User: A glutamate on one of the target's strands lies against several side chains of my 77-residue minibinder. The target is a cupin domain-containing protein from Alphaproteobacteria.

Target sequence: MRASSRRKLTFVGGITNELLSPNLGRQLELLRCTFPPGSESGKEPYTHQGEEAGYVISGELDLWIGERHVVLREGDSFAFASDLPHRYANNNERECVVVWAITPPSY

Starting binder: MNVLSEEQEEEIARILLEMVQFYREFRKKMKKLKKKLEESEDGEEAEKLEEEMEEEMEEFEEEMEEFMERMREVASQ

Predicted starting complex, target first:
Amino acid sequence: MRASSRRKLTFVGGITNELLSPNLGRQLELLRCTFPPGSESGKEPYTHQGEEAGYVISGELDLWIGERHVVLREGDSFAFASDLPHRYANNNERECVVVWAITPPSY
Amino acid sequence: MNVLSEEQEEEIARILLEMVQFYREFRKKMKKLKKKLEESEDGEEAEKLEEEMEEEMEEFEEEMEEFMERMREVASQ
Repeated sequence: MRASSRRKLTFVGGITNELLSPNLGRQLELLRCTFPPGSESGKEPYTHQGEEAGYVISGELDLWIGERHVVLREGDSFAFASDLPHRYANNNERECVVVWAITPPSY
Repeated sequence: MNVLSEEQEEEIARILLEMVQFYREFRKKMKKLKKKLEESEDGEEAEKLEEEMEEEMEEFEEEMEEFMERMREVASQ
């Protein structure tokens, strides 16, 4: 799918997600997520069913998963079970871009 | 400096899809083993199930590291 034809979703704090692969049989979601400086998923961790994995294209992202806190940097990848409480934030002055795969789709 | 091409991003995305599908299958397998362990009434059987779960965890960690390394390799080209 060409980038210019991608569907774009905007969340609280200006986070935008571009759908990279429309509906992979309703079992998978692939997003290019752009996090402006200071943006976050929310103040409270949340959960949903499934699994998630991602790769940081550029910038840095703080990720809290269960009792852990990690700072992901360009070139880092991650994976976690979505039923663990999780949240994320870009606490930097630069934009962060992440390619994010989710099963099942959460949108 | 290391701006990824559209083609590199797409390949990384494909690897991520493989990775998350693998993770999902691993979790299904571990849930089955955990259930068998909870139902076990034989100490020898329980010990064998725990050993199998440890082996699966090690294999999972190796495969996940390989996925992560593949993505780094794509990004370096």

How do they fit together?

Advisor: All structures and outcomes here are computed, not measured. That glutamate is the target's Glu51. The binder's first helix runs from there across the target's strands, past Ala53 and Tyr55 to Arg32, while its second helix touches Tyr55 and Ser77. Each round's binder replacements are compared with the current lead, initially your starting design.

User: I only have budget for variants that improve binding. Does L16V with M68R qualify?

Advisor: It qualifies; predicted binding goes up, making this the current lead. In the first helix, Val16 keeps leucine's contacts with the target's Ala53, Gly54 and Val99 but leaves Tyr55. In the second, Arg68 only grazes the target's Ser77, which methionine rested against. Binder Val20 now reaches Ala53, so a smaller residue 16 may let the helix settle, though neither replacement is isolated.

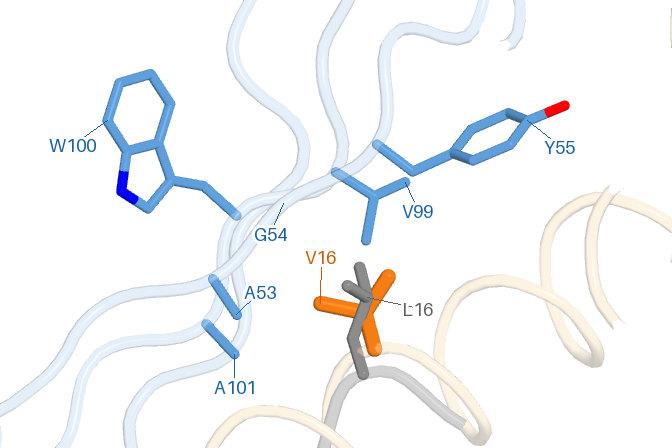
L16V near Ala53, Gly54 and Val99, with the old side chain gray, the new one orange and target residues blue. Each close-up shows one of several predicted models, with close polar atoms joined by dashes; the text goes by what most predictions agree on, which may be fewer bonds.

User: Is the I12V, M19F variant predicted to strengthen or weaken binding?

Advisor: Predicted to weaken it greatly. In the first helix, Val12 keeps the target's Tyr55 and adds Val99, but Phe19 trades the target's Ala53 for Ala79. Binder Leu4 also loses the target's Ile57. The bulky ring may displace the helix.

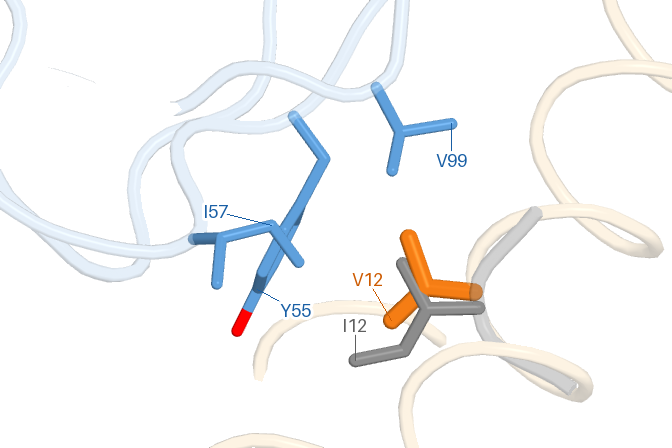
I12V beside the target's Tyr55, Ile57 and Val99.

User: Are E9S and V20Q expected to increase affinity?

Advisor: No; a decrease is expected. Early in the first helix, Ser9 swaps a salt bridge to the target's Arg32 for a hydrogen bond and loses Ile57. Gln20 hydrogen-bonds to the target's Thr103 and Glu51 backbone, but that may not repay burying an amide against Ala53 and Ala101.

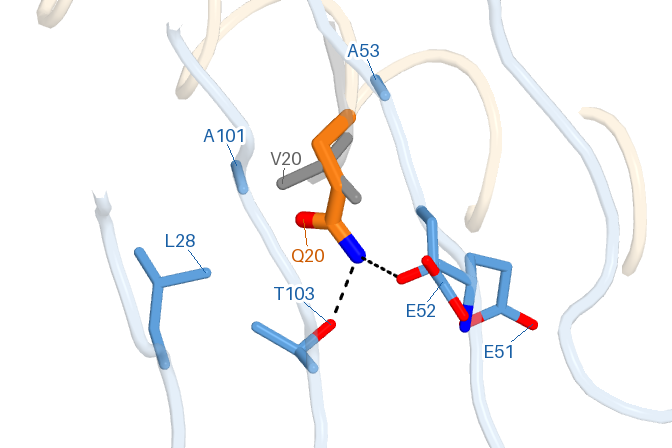
V20Q among the target's Glu51, Ala53, Ala101 and Thr103.

User: True or false: A13K with M19L would cost some binding.

Advisor: True, binding is predicted to fall. Leu19 meets the target's Ala53 as methionine did. Mid-helix Lys13 extends alanine's contact with the target's Leu30 to Leu20 and Val99, where a charge probably suits the greasy surroundings poorly.

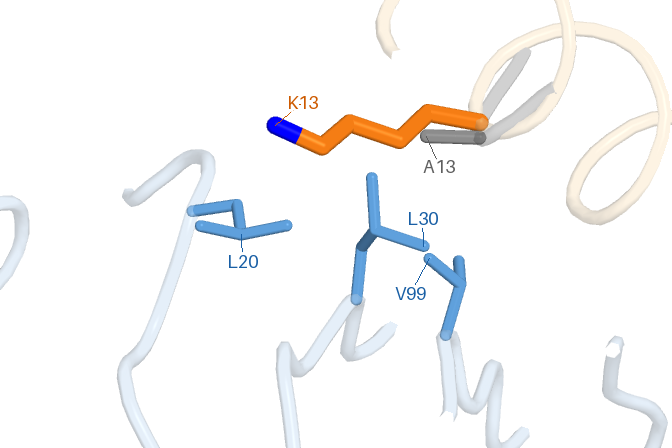
A13K against the target's Leu20, Leu30 and Val99.

User: What is the expected binding outcome of E10M with Q21G?

Advisor: Probably unchanged binding. Residue 10 only brushes the target either way, and Gly21 gives up glutamine's contact with the target's Leu28. Both first-helix positions seem peripheral.

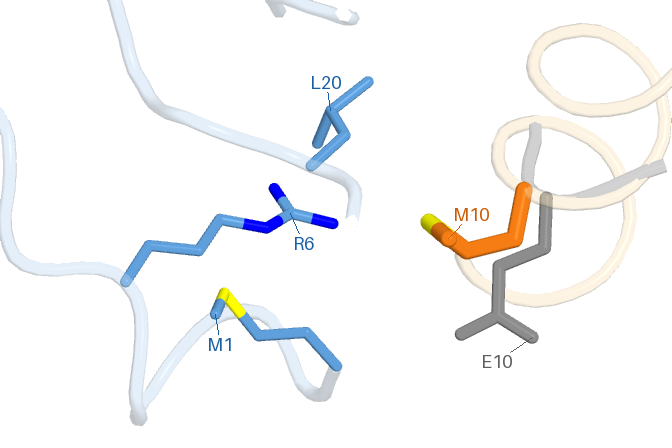
E10M near the target's Met1, Arg6 and Leu20.

User: Should I prioritize V16W with V20F?

Advisor: No; predicted binding falls sharply, and the binder cannot be placed reliably. The valines fit closely against small target residues such as Gly54 and Ala53, which probably leave no room for both aromatic rings.

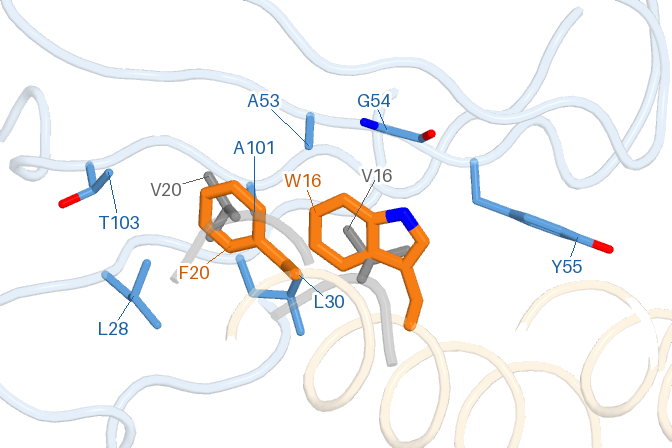
V16W and V20F with the target's Ala53, Gly54, Tyr55 and Ala101.

User: Does E9L with A13M qualify for my budget?

Advisor: It doesn't; predicted binding is flat. Leu9 loses the salt bridge and only skims the target's Arg32, while Met13 touches the target's Leu20 as well as Leu30. Extra nonpolar packing may offset the lost charge pair.

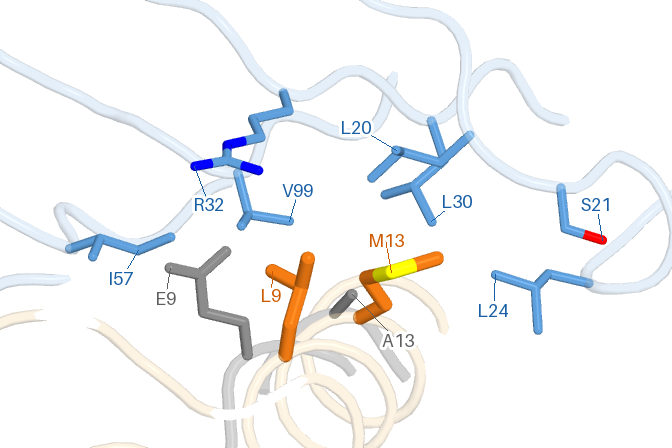
A13M and E9L near the target's Leu20, Leu30, Arg32 and Ile57.

User: Is I12L with Y23A predicted to strengthen or weaken binding?

Advisor: Predicted to weaken it. Leu12 still meets the target's Tyr55. Further along that helix, Tyr23 covered the target's Glu51, Ala79 and Phe80 and hydrogen-bonded to the Ala81 backbone; alanine hardly reaches Glu51. The missing ring is the likelier cause.

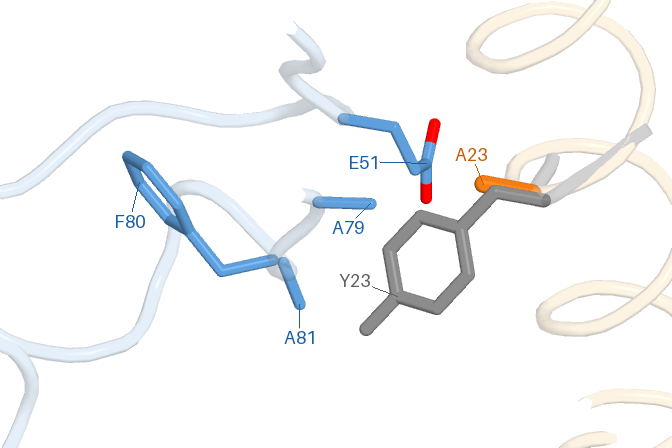
Y23A beside the target's Glu51, Ala79, Phe80 and Ala81.

User: Are Y23F and R72N expected to increase affinity?

Advisor: Yes, an increase is expected, and this becomes the current lead. Phe23 keeps the ring's packing without the hydrogen bond. In the second helix, Arg72 had no lasting contact, whereas the shorter Asn72 hydrogen-bonds to the target's Tyr55 and Gly75 backbone, plausibly anchoring that helix.

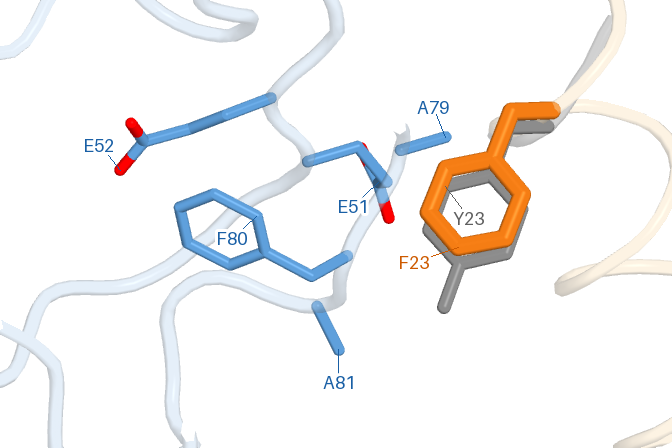
Y23F against the target's Glu51, Ala79 and Phe80.

User: True or false: F23Y with R24Q would cost some binding.

Advisor: False; predicted binding is retained, and the current lead stays. Tyr23 regains its bond to the target's Ala81, while neighboring Gln24 exchanges a salt bridge with the target's Glu51 for a hydrogen bond. Either ring seems acceptable, although the two effects could cancel.

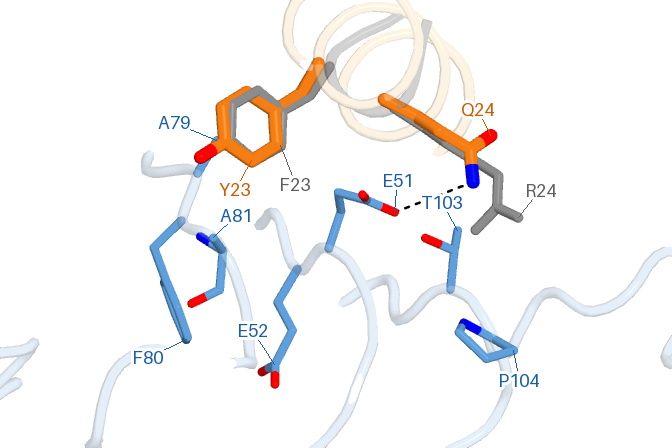
F23Y and R24Q near the target's Glu51, Phe80 and Ala81.

User: What is the expected outcome of E9D with A13V?

Advisor: Probably diminished binding. The shorter Asp9 keeps the salt bridge but no longer lies against the target's Arg32 and Ile57. Val13 adds the target's Leu20 and Val99 to Leu30, yet its branching may crowd the helix, since binder Val16 loses the target's Ala101.

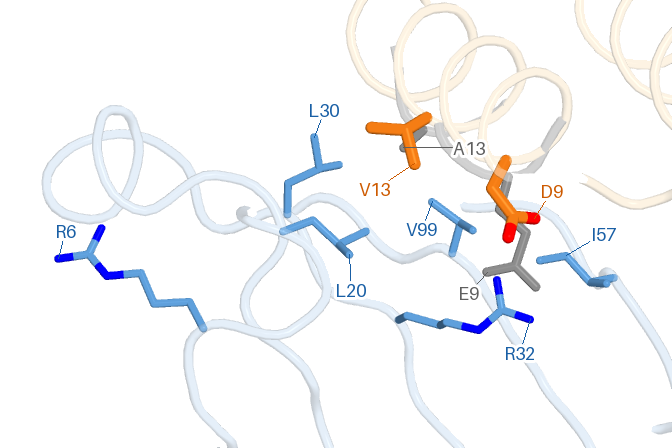
A13V and E9D near the target's Leu30, Arg32, Ile57 and Val99.

User: Should I prioritize E9M with N72Q?

Advisor: No; predicted binding falls. Met9 keeps the packing but cannot form the salt bridge. The longer Gln72 still bonds to the target's Gly75 backbone but loses the hydrogen bond to Tyr55. Either loss could matter.

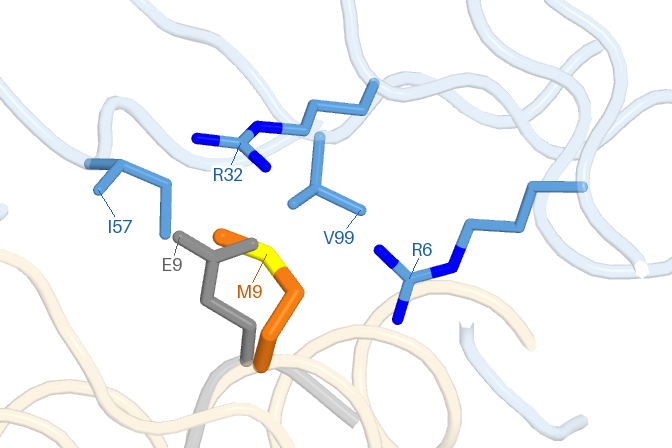
E9M beside the target's Arg6, Arg32 and Ile57.

User: Does R24E with N72A qualify for my budget?

Advisor: It doesn't; predicted binding goes down. Glu24 puts a negative charge beside the target's Glu51, where arginine formed a salt bridge, and Ala72 loses asparagine's hold on the target's Tyr55 and Gly75. Both plausibly contribute.

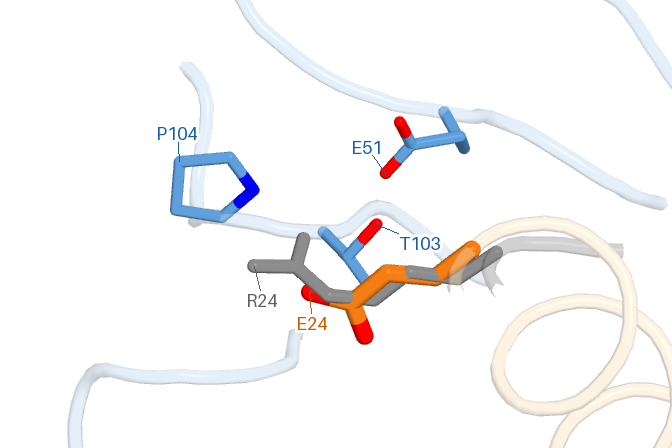
R24E next to the target's Glu51 and Thr103.

User: Is M1S with V20L predicted to strengthen or weaken binding?

Advisor: Predicted to strengthen it, so this becomes the current lead. Residue 1, in the binder's opening loop, scarcely touches the target either way. Binder Leu20 meets the same target residues as valine, Glu51, Glu52, Ala53, Ala101 and Thr103, and may fill the space between them better. Binder Arg24 also gains contact with Thr103.

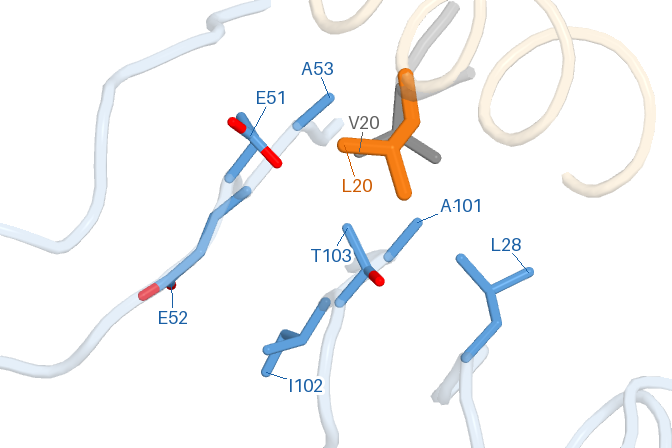
V20L among the target's Glu51, Glu52, Ala53, Ala101 and Thr103.

User: Are E10L and L17M expected to increase affinity?

Advisor: No; no change is expected. Leu10 drops a hydrogen bond to the target's Met1 backbone. Midway along the helix, Met17 keeps the target's Leu28 and adds Leu24, a nonpolar patch that seems to accept either side chain.

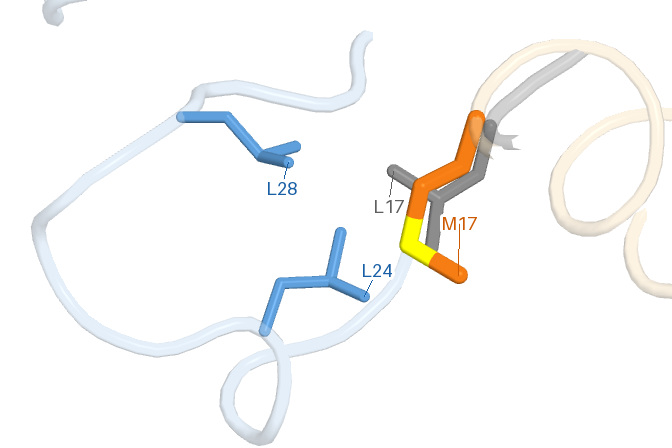
L17M against the target's Leu24 and Leu28.

User: True or false: E9R with A13D would cost some binding.

Advisor: True, with a large predicted loss. Neither new residue keeps a stable contact. Glu9 paired with the target's Arg6 and Arg32, which should repel arginine, and Asp13 brings charge to where alanine met the target's Leu30. Binder residues 12, 16 and 17 lose contacts too.

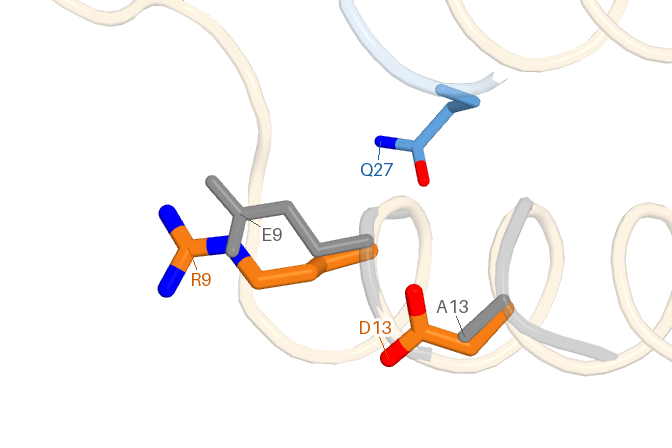
E9R and A13D with the target's Gln27, the old binder overlaid on the new pose.

User: What is the expected outcome of E9D with R27F?

Advisor: Probably greatly diminished binding. Asp9 keeps its salt bridge to the target's Arg32 but loses Arg6 and Ile57. Late in the first helix, Arg27 paired with the target's Glu51 and hydrogen-bonded to the Gly50 backbone; phenylalanine can do neither and touches only Ala81. Both ends of the helix probably loosen.

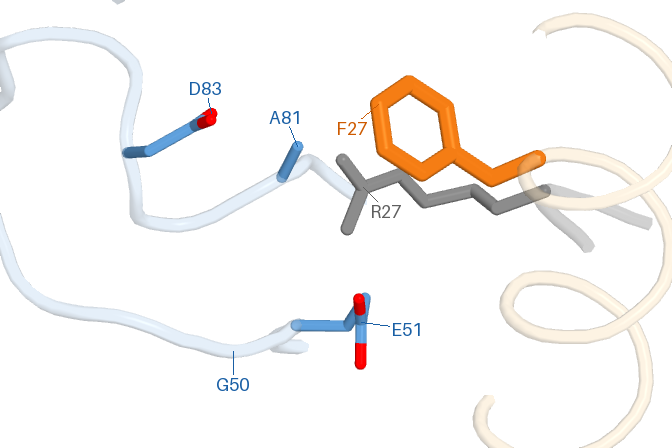
R27F near the target's Gly50, Glu51, Ala81 and Asp83.

User: Which design comes out best overall?

Advisor: The one carrying M1S, L16V, V20L, Y23F, M68R and R72N. It is predicted to bind far better than the start, with a confidently modelled interface.

Final binder: SNVLSEEQEEEIARIVLEMLQFFREFRKKMKKLKKKLEESEDGEEAEKLEEEMEEEMEEFEEEMEEFRERMNEVASQ

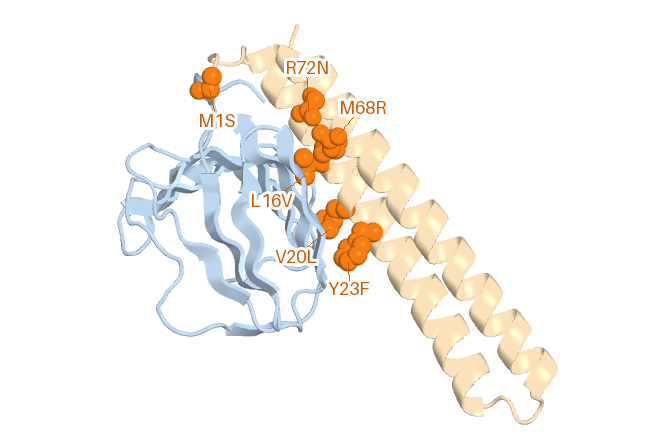
The final complex, with the target pale blue, the binder pale orange and side chains differing from the start as orange spheres.

User: What does this target want from a binder?

Advisor: Replacements came in pairs, so individual preferences are inferences. The predictions favor a nonpolar stripe along the binder's first helix: Ile12, Ala13, Val16, Met19, Leu20 and an aromatic ring at 23. Polar anchors flank it, with Glu9 facing the target's Arg6 and Arg32, and Arg24 and Arg27 facing the target's Glu51. On the second helix, Asn72 suits the target's Tyr55 and Gly75. Binder positions 10, 17 and 21 appear tolerant.

The predictions disfavor aromatic bulk at 16, 19 and 20, charge at 13, a polar residue at 20, shortening residue 9, removing the ring at 23 or the arginine at 27, and placing like charges against the target's Arg32 or Glu51.